Side-chain replacements in an antibody Fv against a plant lipid-transfer protein

The site on this flowering-plant non-specific lipid-transfer protein posed a mixed chemical problem: a helical face and an adjoining loop presented nonpolar side chains, exposed backbone and charged lysines side by side. All structures and binding effects described here came from computation rather than measurement.

Target sequence: MARSAALFAILFAFAWSAAPYAEGAITCGAVDSKIGPCVSYVMGKGPLPAGCCSGIRSLNSMAKSTPDRQQACNCLKSAAAKLPGLKVPLAAGLPGKCGVSLPYSISTSINCATVH

Starting design: VH: EVQLQESGPSLVKPSQTLSLTCSVTGDSSGLHVWSWIRKFPGNKLEYMGYIFSDGFKDYHPSLKSRISITRDTSKNQYYLQLNSVTTEDTATYYCARDRFDYWGQGTSVTVSS VL: DIVLTQSPATLSVTPGDSVSLSCRASQSVDDYLHWYQQKSHESPRLLIKYADELASGIPSRFSGSGSGTDFTLSINSVETEDFGMYFCQQDDEFPFTFGGGTKLEIK

A model of the two together, with the target as the first chain:
């Protein structure tokens, strides 16, 4: 009887540790939702909205591992390549204006494999 | 693969509202810019405005008083509404995604009595 | 509004010729200048983005150059499928604008 309870505890702990924190769980859909409020600013259409910096801070805190940071970088690079009228200098300066330190510049040309 | 298709009336009377739908099929998840562009007789292209996936939008200044671009993300549809049309609004209307790497086939609209 | 002036309005050539199409902006657009092709009864197709980047699936006989106010689309050895309208478009400043187009036609 005692050994059966230990097996359940091990299986439960294993399932718990694997499910909510699977590596590579950052999606470009999630990245896009966080940076959506930034679009008007990086297109040069208006002032920096507070929701933009909140989104970047949230994205930075979500990207906890090197694979997460590389995926977030890839998602940001993809988003930057899609936006008509994107001002690369505004996008690149965005982390600094928001008080966030990203390990990369937001651009269409960054090599995200080099992000740590 | 992403496909866009415009639909709506081909004939609209002056002073009425032109309403067009852009239906999107294929993978269109994520952050995208959805644009409306029109081509007048004589091959002049005009960028009318856009809507961003999160609802942010901007319109050509000459159209701001009569244009509305909206969306229904659950249907993957984007809408153009142009109020108080005149014969000068006769054109082929296109929807396009992002840096216009995907265009709809266009829909011809004539404004006439 | 930024005015894009394309020249020539019409360019008549024989397949195999090499051609250059001009787009001039009324103010600097840096490299936010893109080129589109539109054949009869078709939707426009993106050829060149950011002045000189070839778009996906576009033949390498197309190339772009320029920055600021003066831009060129080049077609090396024109093929019969290349005839049609060519438009430049800027997205540096809203409203985004198109050039008046150059018609490439068979001589």
């Amino acid at each position: 009887m005692a050994r059966s309870a230990a097996l359940f505890a091990i299986l439960f702990a294993f399932a718990w540790s694997a499910a909510p924190y699977a590596e590579g769980a950052i999606t470009c859909g999630a990245v896009d939702s966080k940076i959506g409020p930034c679009v008007s600013y990086v297109m040069g259409k208006g002032p920096l909205p507070a929701g933009c910096c909140s989104g970047i801070r949230s994205l930075n805190s979500m990207a906890k591992s090197t694979p997460d940071r590389q995926q977030a970088c890839n998602c940001l690079k993809s988003a930057a390549a899609k936006l008509p009228g994107l001002k690369v200098p505004l996008a690149a300066g965005l982390p600094g204006k928001c008080g966030v330190s990203l390990p990369y510049s937001i651009s269409t040309s960054i090599n995200c494999a080099t992000v740590h | 693969e992403v496909q866009l298709q415009e639909s709506g009336p081909s004939l609209v009377k002056p002073s009425q509202t032109l309403s067009l739908t852009c239906s999107v099929t294929g993978d269109s998840s994520g952050l995208h810019v959805w644009s409306w562009i029109r081509k007048f007789p004589g091959n002049k292209l005009e960028y009318m405005g856009y809507i961003f996936s999160d609802g942010f939008k901007d319109y050509h200044p000459s159209l701001k008083s009569r244009i509305s671009i909206t969306r229904d993300t659950s249907k993957n549809q984007y809408y153009l509404q142009l109020n108080s049309v005149t014969t000068e609004d006769t054109a082929t209307y296109y929807c396009a995604r992002d840096r216009f790497d995907y265009w709809g086939q266009g829909t011809s609209v004539t404004v006439s009595s | 509004d930024i005015v894009l002036t394309q020249s020539p309005a019409t360019l008549s050539v024989t397949p195999g010729d090499s051609v250059s199409l001009s787009c001039r902006a009324s103010q600097s657009v840096d490299d936010y200048l893109h080129w589109y092709q539109q054949k009869s009864h078709e939707s426009p197709r993106l050829l060149i983005k950011y002045a000189d980047e070839l778009a996906s699936g576009i033949p390498s006989r197309f190339s772009g150059s320029g920055s600021g106010t003066d831009f060129t689309l080049s077609i090396n050895s024109v093929e019969t499928e290349d005839f049609g309208m060519y438009f430049c478009q800027q997205d540096d400043e809203f409203p985004f604008t198109f050039g008046g187009g150059t018609k490439l036609e068979i001589k």

Numbering is sequential along each chain. Binder residues are marked VH or VL, and unmarked residues belong to the target.

The first trial combined D to N at VH position 98, which lay against K82, with Y to L at VL position 50, which grazed A80. The predicted verdict was improved binding, and both were carried forward in the running best. VH N98 still met K82, VL L50 made no lasting contact, and VH F52 lost touch with L83. Neither replacement could be credited alone.

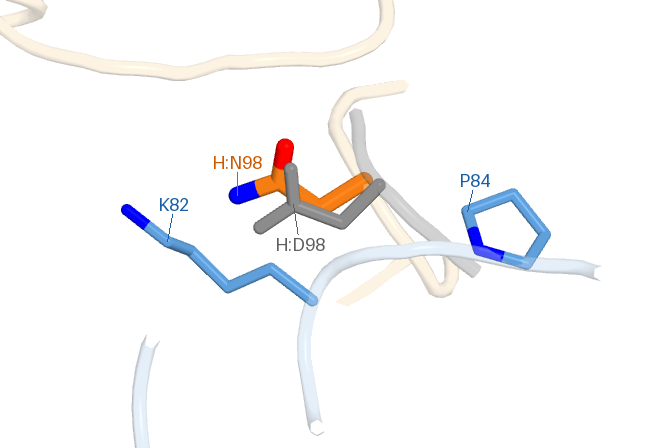
D to N at VH position 98 near K82 and P84, with the old side chain gray, the new one orange and target residues blue. The close-ups each come from a single predicted structure, whose polar contacts are dashed; a bond that most other predictions lack is treated as absent in the text.

Trial 2 made Y to F at VH position 50, where the tyrosine rested on M43. Benchmarked against the running best, the variant ranked about equally for predicted binding and was not kept. Phenylalanine also rested on M43, suggesting that the hydroxyl was dispensable.

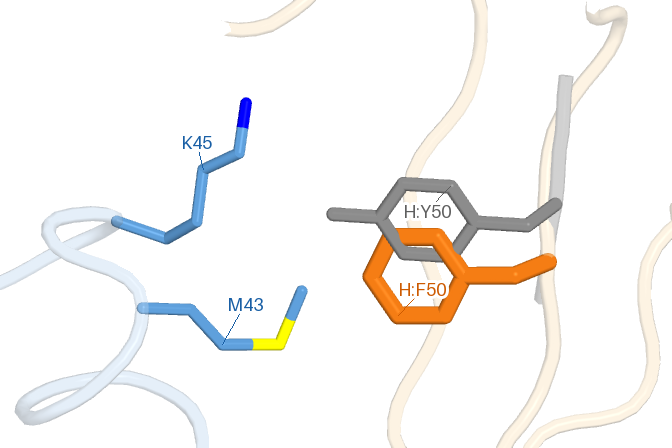
Y to F at VH position 50, with M43 and K45.

Trial 3 made D to Q at VL position 91, which touched P84 and formed a backbone-to-backbone hydrogen bond with G85. Computed scoring placed it below the running best. Glutamine retained the P84 contact but lost the hydrogen bond, perhaps because its longer side chain shifted the main chain.

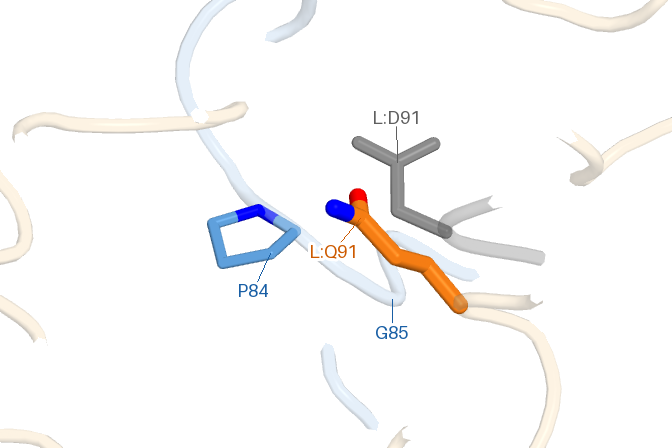
D to Q at VL position 91, with P84 and G85.

In trial 4, N to E at VH position 98 replaced the amide lying against K82. It yielded a far looser predicted binder. Glutamate touched K82 without forming a salt bridge, and VL F96 lost contact with G85. A longer side chain with an uncompensated charge was probably hard to accommodate, even beside a lysine.

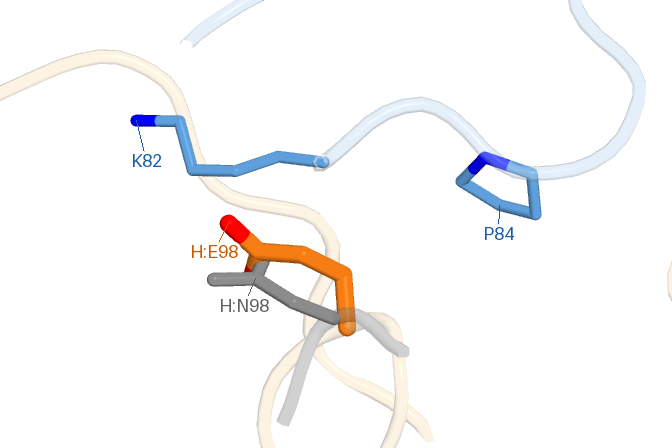
N to E at VH position 98, with K82 and P84.

Trial 5 made F to H at VH position 56, whose ring lay across S40 and K45. The computed verdict was reduced binding. Histidine only brushed S40 and no longer met K45, so its polar ring seemed a poor substitute for a hydrophobic surface.

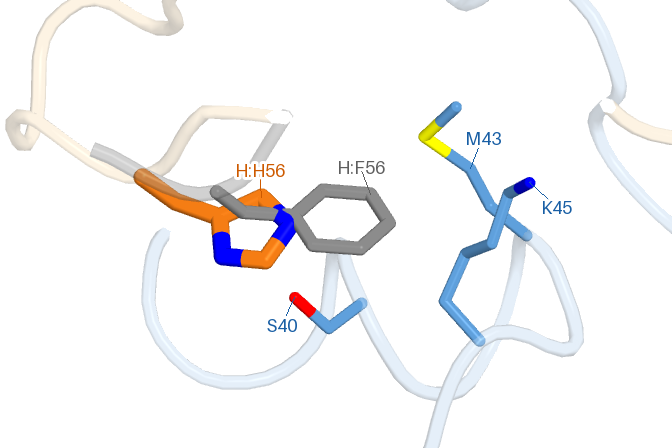
F to H at VH position 56, with S40, M43 and K45.

Trial 6 paired F to W at VH position 52, which contacted V39, with R to H at VH position 99, which hydrogen-bonded to the backbone of A81 and L83. The variant ranked far below the running best for predicted binding. It could not be placed reliably on the target. Crowding by tryptophan or loss of arginine's reach could have been responsible.

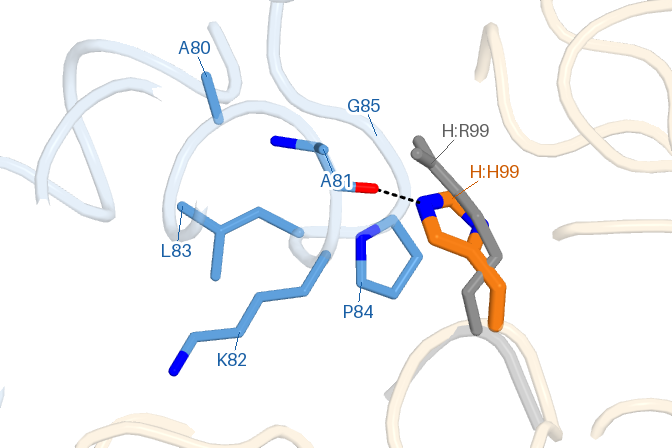
R to H at VH position 99, with the target stretch from A80 to G85.

Trial 7 made Y to F at VL position 32, which lightly touched L86 and V88. Computed scoring put it roughly level with the running best, and tyrosine stayed. Phenylalanine settled against both nonpolar residues, but the closer contact brought no evident gain.

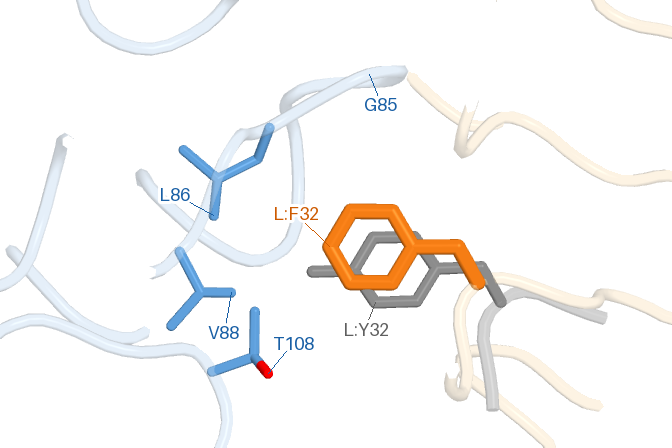
Y to F at VL position 32, with G85, L86 and V88.

In trial 8, F to T at VL position 96 replaced the ring covering P84 and G85. The result was a much looser modelled binder, with no dependable binding orientation. Proline and glycine offer a shallow surface suited to an aromatic face, which the small, polar threonine probably could not cover.

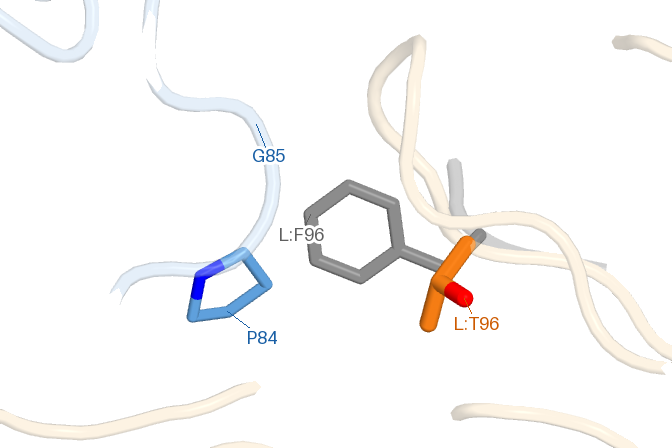
F to T at VL position 96 near P84 and G85, with the variant overlaid on the earlier design's pose.

Trial 9 combined Y to Q at VH position 50, the partner of M43, with D to R at VL position 91, the partner of P84 and G85. The predicted verdict was greatly reduced binding, and the arrangement of the complex became uncertain. Losing the ring and introducing a long cation were both plausible causes, which this trial could not separate.

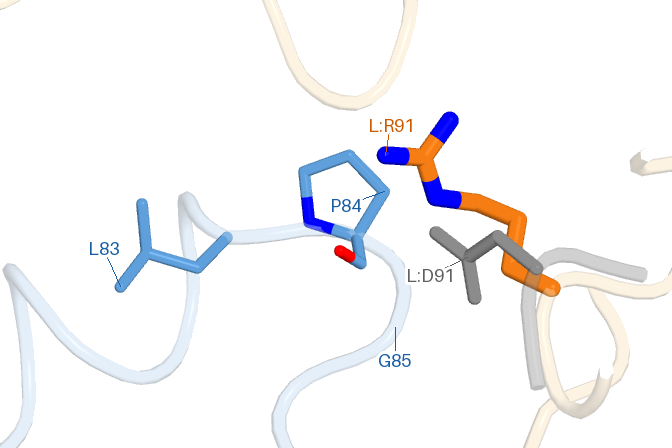
D to R at VL position 91 near L83, P84 and G85, with the variant overlaid on the earlier design's pose.

Trial 10 made F to L at VH position 52, where the ring leaned on V39. The variant ranked higher for predicted binding and became the running best. Leucine touched S40 as well as V39, and VL Y32 gained contact with G85. The smaller, more flexible side chain probably fitted the helix more closely.

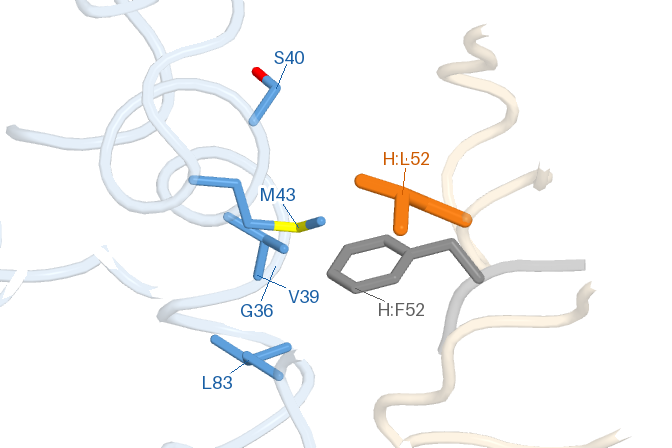
F to L at VH position 52, with G36, V39, S40, M43 and L83.

Trial 11 made F to L at VH position 100, which had no persistent target contact. Computed scoring placed it above the running best, and it was carried forward. Leucine also stayed clear of the target, while neighbouring VH R99 gained contact with K82 and lost its hydrogen bond to the L83 backbone. An indirect adjustment of the binder's loop was possible, but the contacts did not explain the gain.

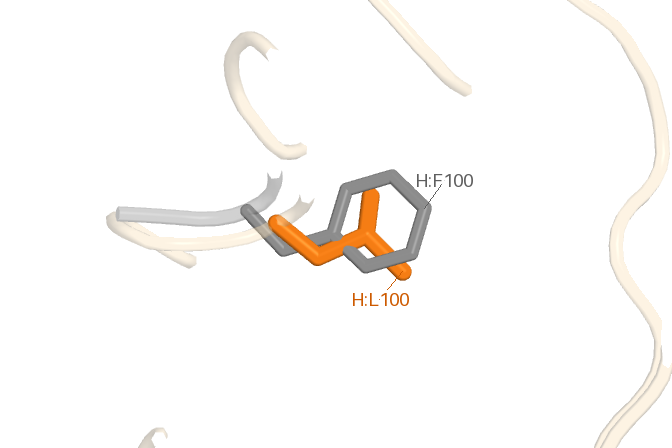
F to L at VH position 100, with no target residue close enough to draw.

Trial 12 combined L to F at VH position 52, by then touching V39, S40 and M43, with L to Y at VL position 50, which lacked a stable contact. These two reversions yielded a looser predicted binder. VH F52 kept only V39, while VL Y50 touched R3 and VL D31 formed a salt bridge with it. Given trial 10, poorer helix packing probably contributed, though the tyrosine's own effect remained unresolved.

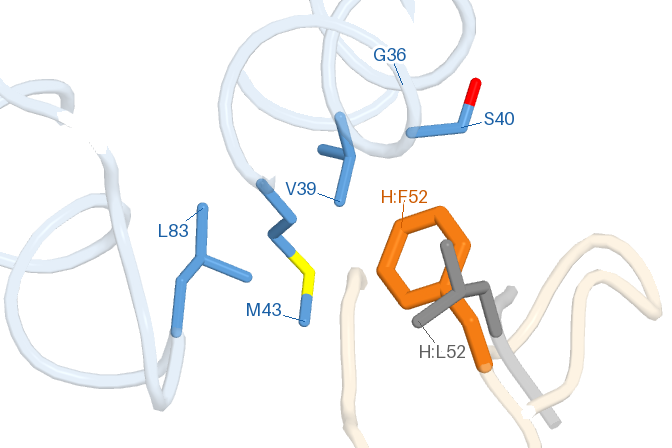
L to F at VH position 52, with G36, V39, S40, M43 and L83.

Trial 13 made F to L at VH position 56, which bridged S40 and K45. The computed verdict was essentially unchanged binding, and phenylalanine was retained. Leucine held S40 but not K45, and VH L52 lost S40 and M43. Set beside the histidine result, this suggested that hydrophobicity mattered more here than aromaticity.

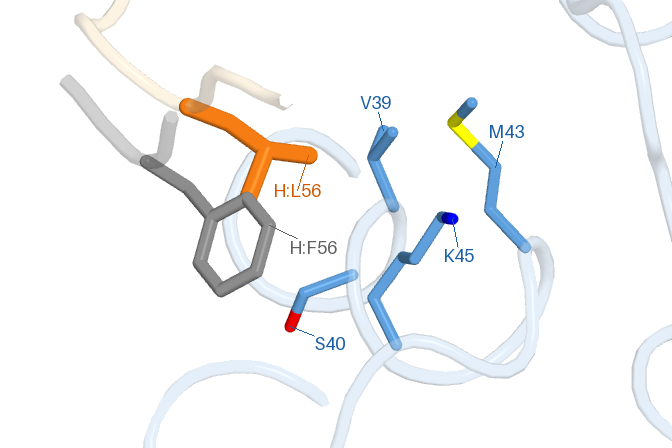
F to L at VH position 56, with V39, S40, M43 and K45.

Trial 14 made D to T at VL position 52, which had no regular target partner. The variant ranked about equally with the running best for predicted binding and was set aside. Threonine found no partner either, consistent with a position outside the interface.

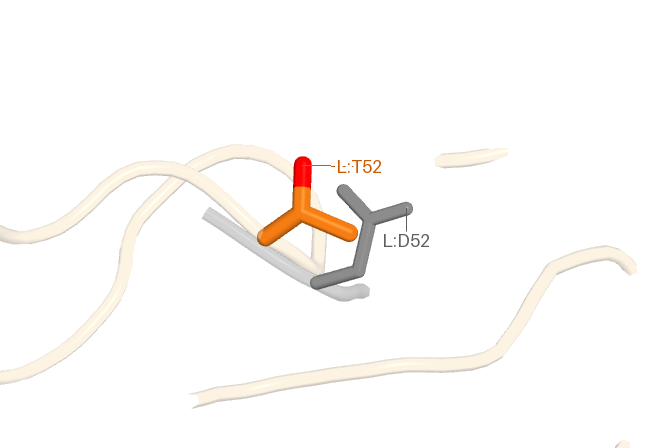
D to T at VL position 52, with no target residue close enough to draw.

Trial 15 made L to Q at VH position 31, which touched D32, I35 and V39 and hydrogen-bonded through its backbone to D32 and K82. Computed scoring left it about level with the running best, so leucine remained. Glutamine exchanged I35 and V39 for G36 but preserved the D32 contact and the backbone bonds, which may have mattered more.

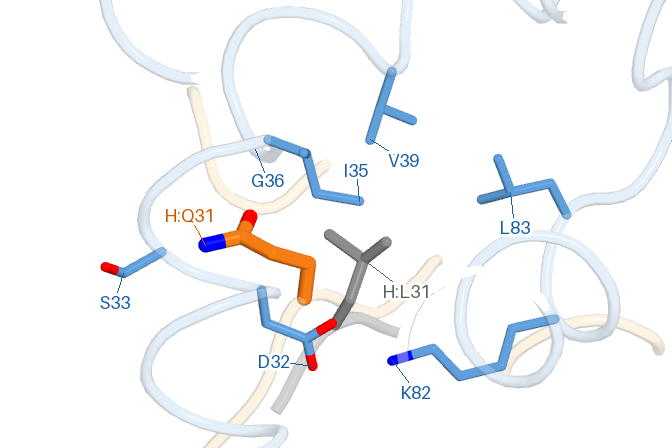
L to Q at VH position 31, with D32, I35, G36, V39 and K82.

In trial 16, Y to S at VL position 32 replaced a residue that touched G85 and L86 and hydrogen-bonded to the L86 backbone. It yielded a binder predicted to be roughly equivalent to the running best and was not adopted. Serine made no sustained contact, implying, as phenylalanine had, that this position contributed little on balance.

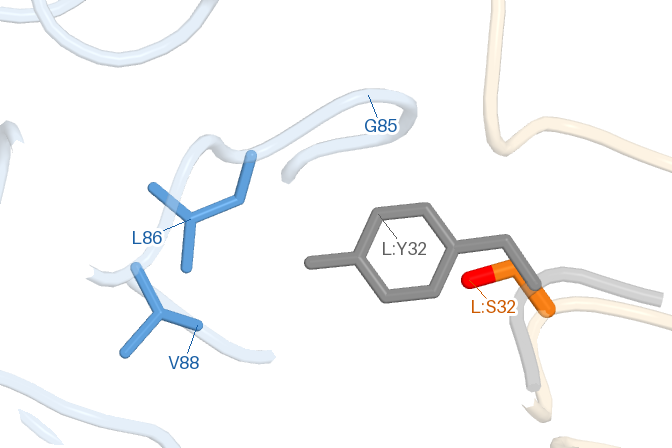
Y to S at VL position 32, with G85, L86 and V88.

Trial 17 made L to I at VH position 52, which lay against V39, S40 and M43. The predicted verdict was reduced binding. Isoleucine kept V39 and M43 but lost S40. Since the two residues are isomers, branching nearer the backbone probably spoiled the fit.

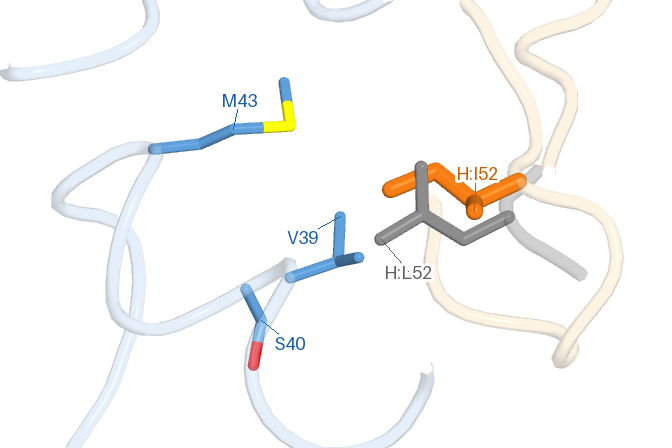
L to I at VH position 52, with V39, S40 and M43.

Trial 18 made D to Y at VL position 92, whose backbone hydrogen-bonded to K87. The variant ranked about equally for predicted binding, leaving the running best unchanged. Tyrosine preserved that bond, which apparently depended little on the side chain.

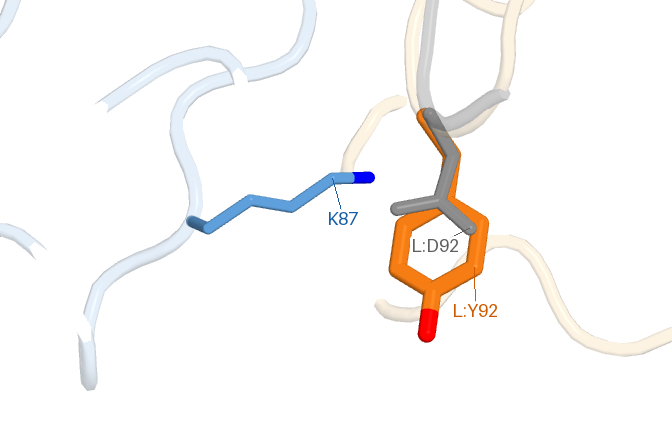
D to Y at VL position 92, with K87.

The best design overall came from trial 11 and carried VH L52, VH N98, VH L100 and VL L50. Its predicted binding was far better than that of the starting design, and its interface was modelled with confidence.

Final design: VH: EVQLQESGPSLVKPSQTLSLTCSVTGDSSGLHVWSWIRKFPGNKLEYMGYILSDGFKDYHPSLKSRISITRDTSKNQYYLQLNSVTTEDTATYYCARNRLDYWGQGTSVTVSS VL: DIVLTQSPATLSVTPGDSVSLSCRASQSVDDYLHWYQQKSHESPRLLIKLADELASGIPSRFSGSGSGTDFTLSINSVETEDFGMYFCQQDDEFPFTFGGGTKLEIK

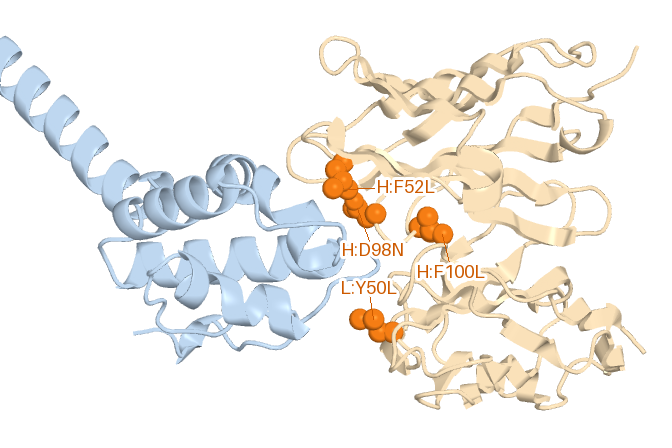
The final complex, with the target pale blue, the binder pale orange and side chains differing from the start as orange spheres.

The predictions favored a closely fitted hydrophobic surface against the V39, S40 and M43 helix: leucine rather than phenylalanine or isoleucine at VH 52, phenylalanine or leucine rather than histidine at VH 56, and either tyrosine or phenylalanine at VH 50. At the P84 and G85 loop, they favored an aromatic ring at VL 96 and a short aspartate at VL 91, with its backbone bond intact. Beside K82 they favored asparagine over glutamate at VH 98, with leucine preferred at the non-contacting VH 100. VH R99 lay along K82 to P84 but was never tested alone. VH 31, VL 32, VL 52 and VL 92 tolerated the replacements tried. The changes to avoid, by these predictions, were polar substitutes for the rings at VH 56 and VL 96, longer side chains at VL 91, and an acid at VH 98 chosen simply because a lysine lay nearby.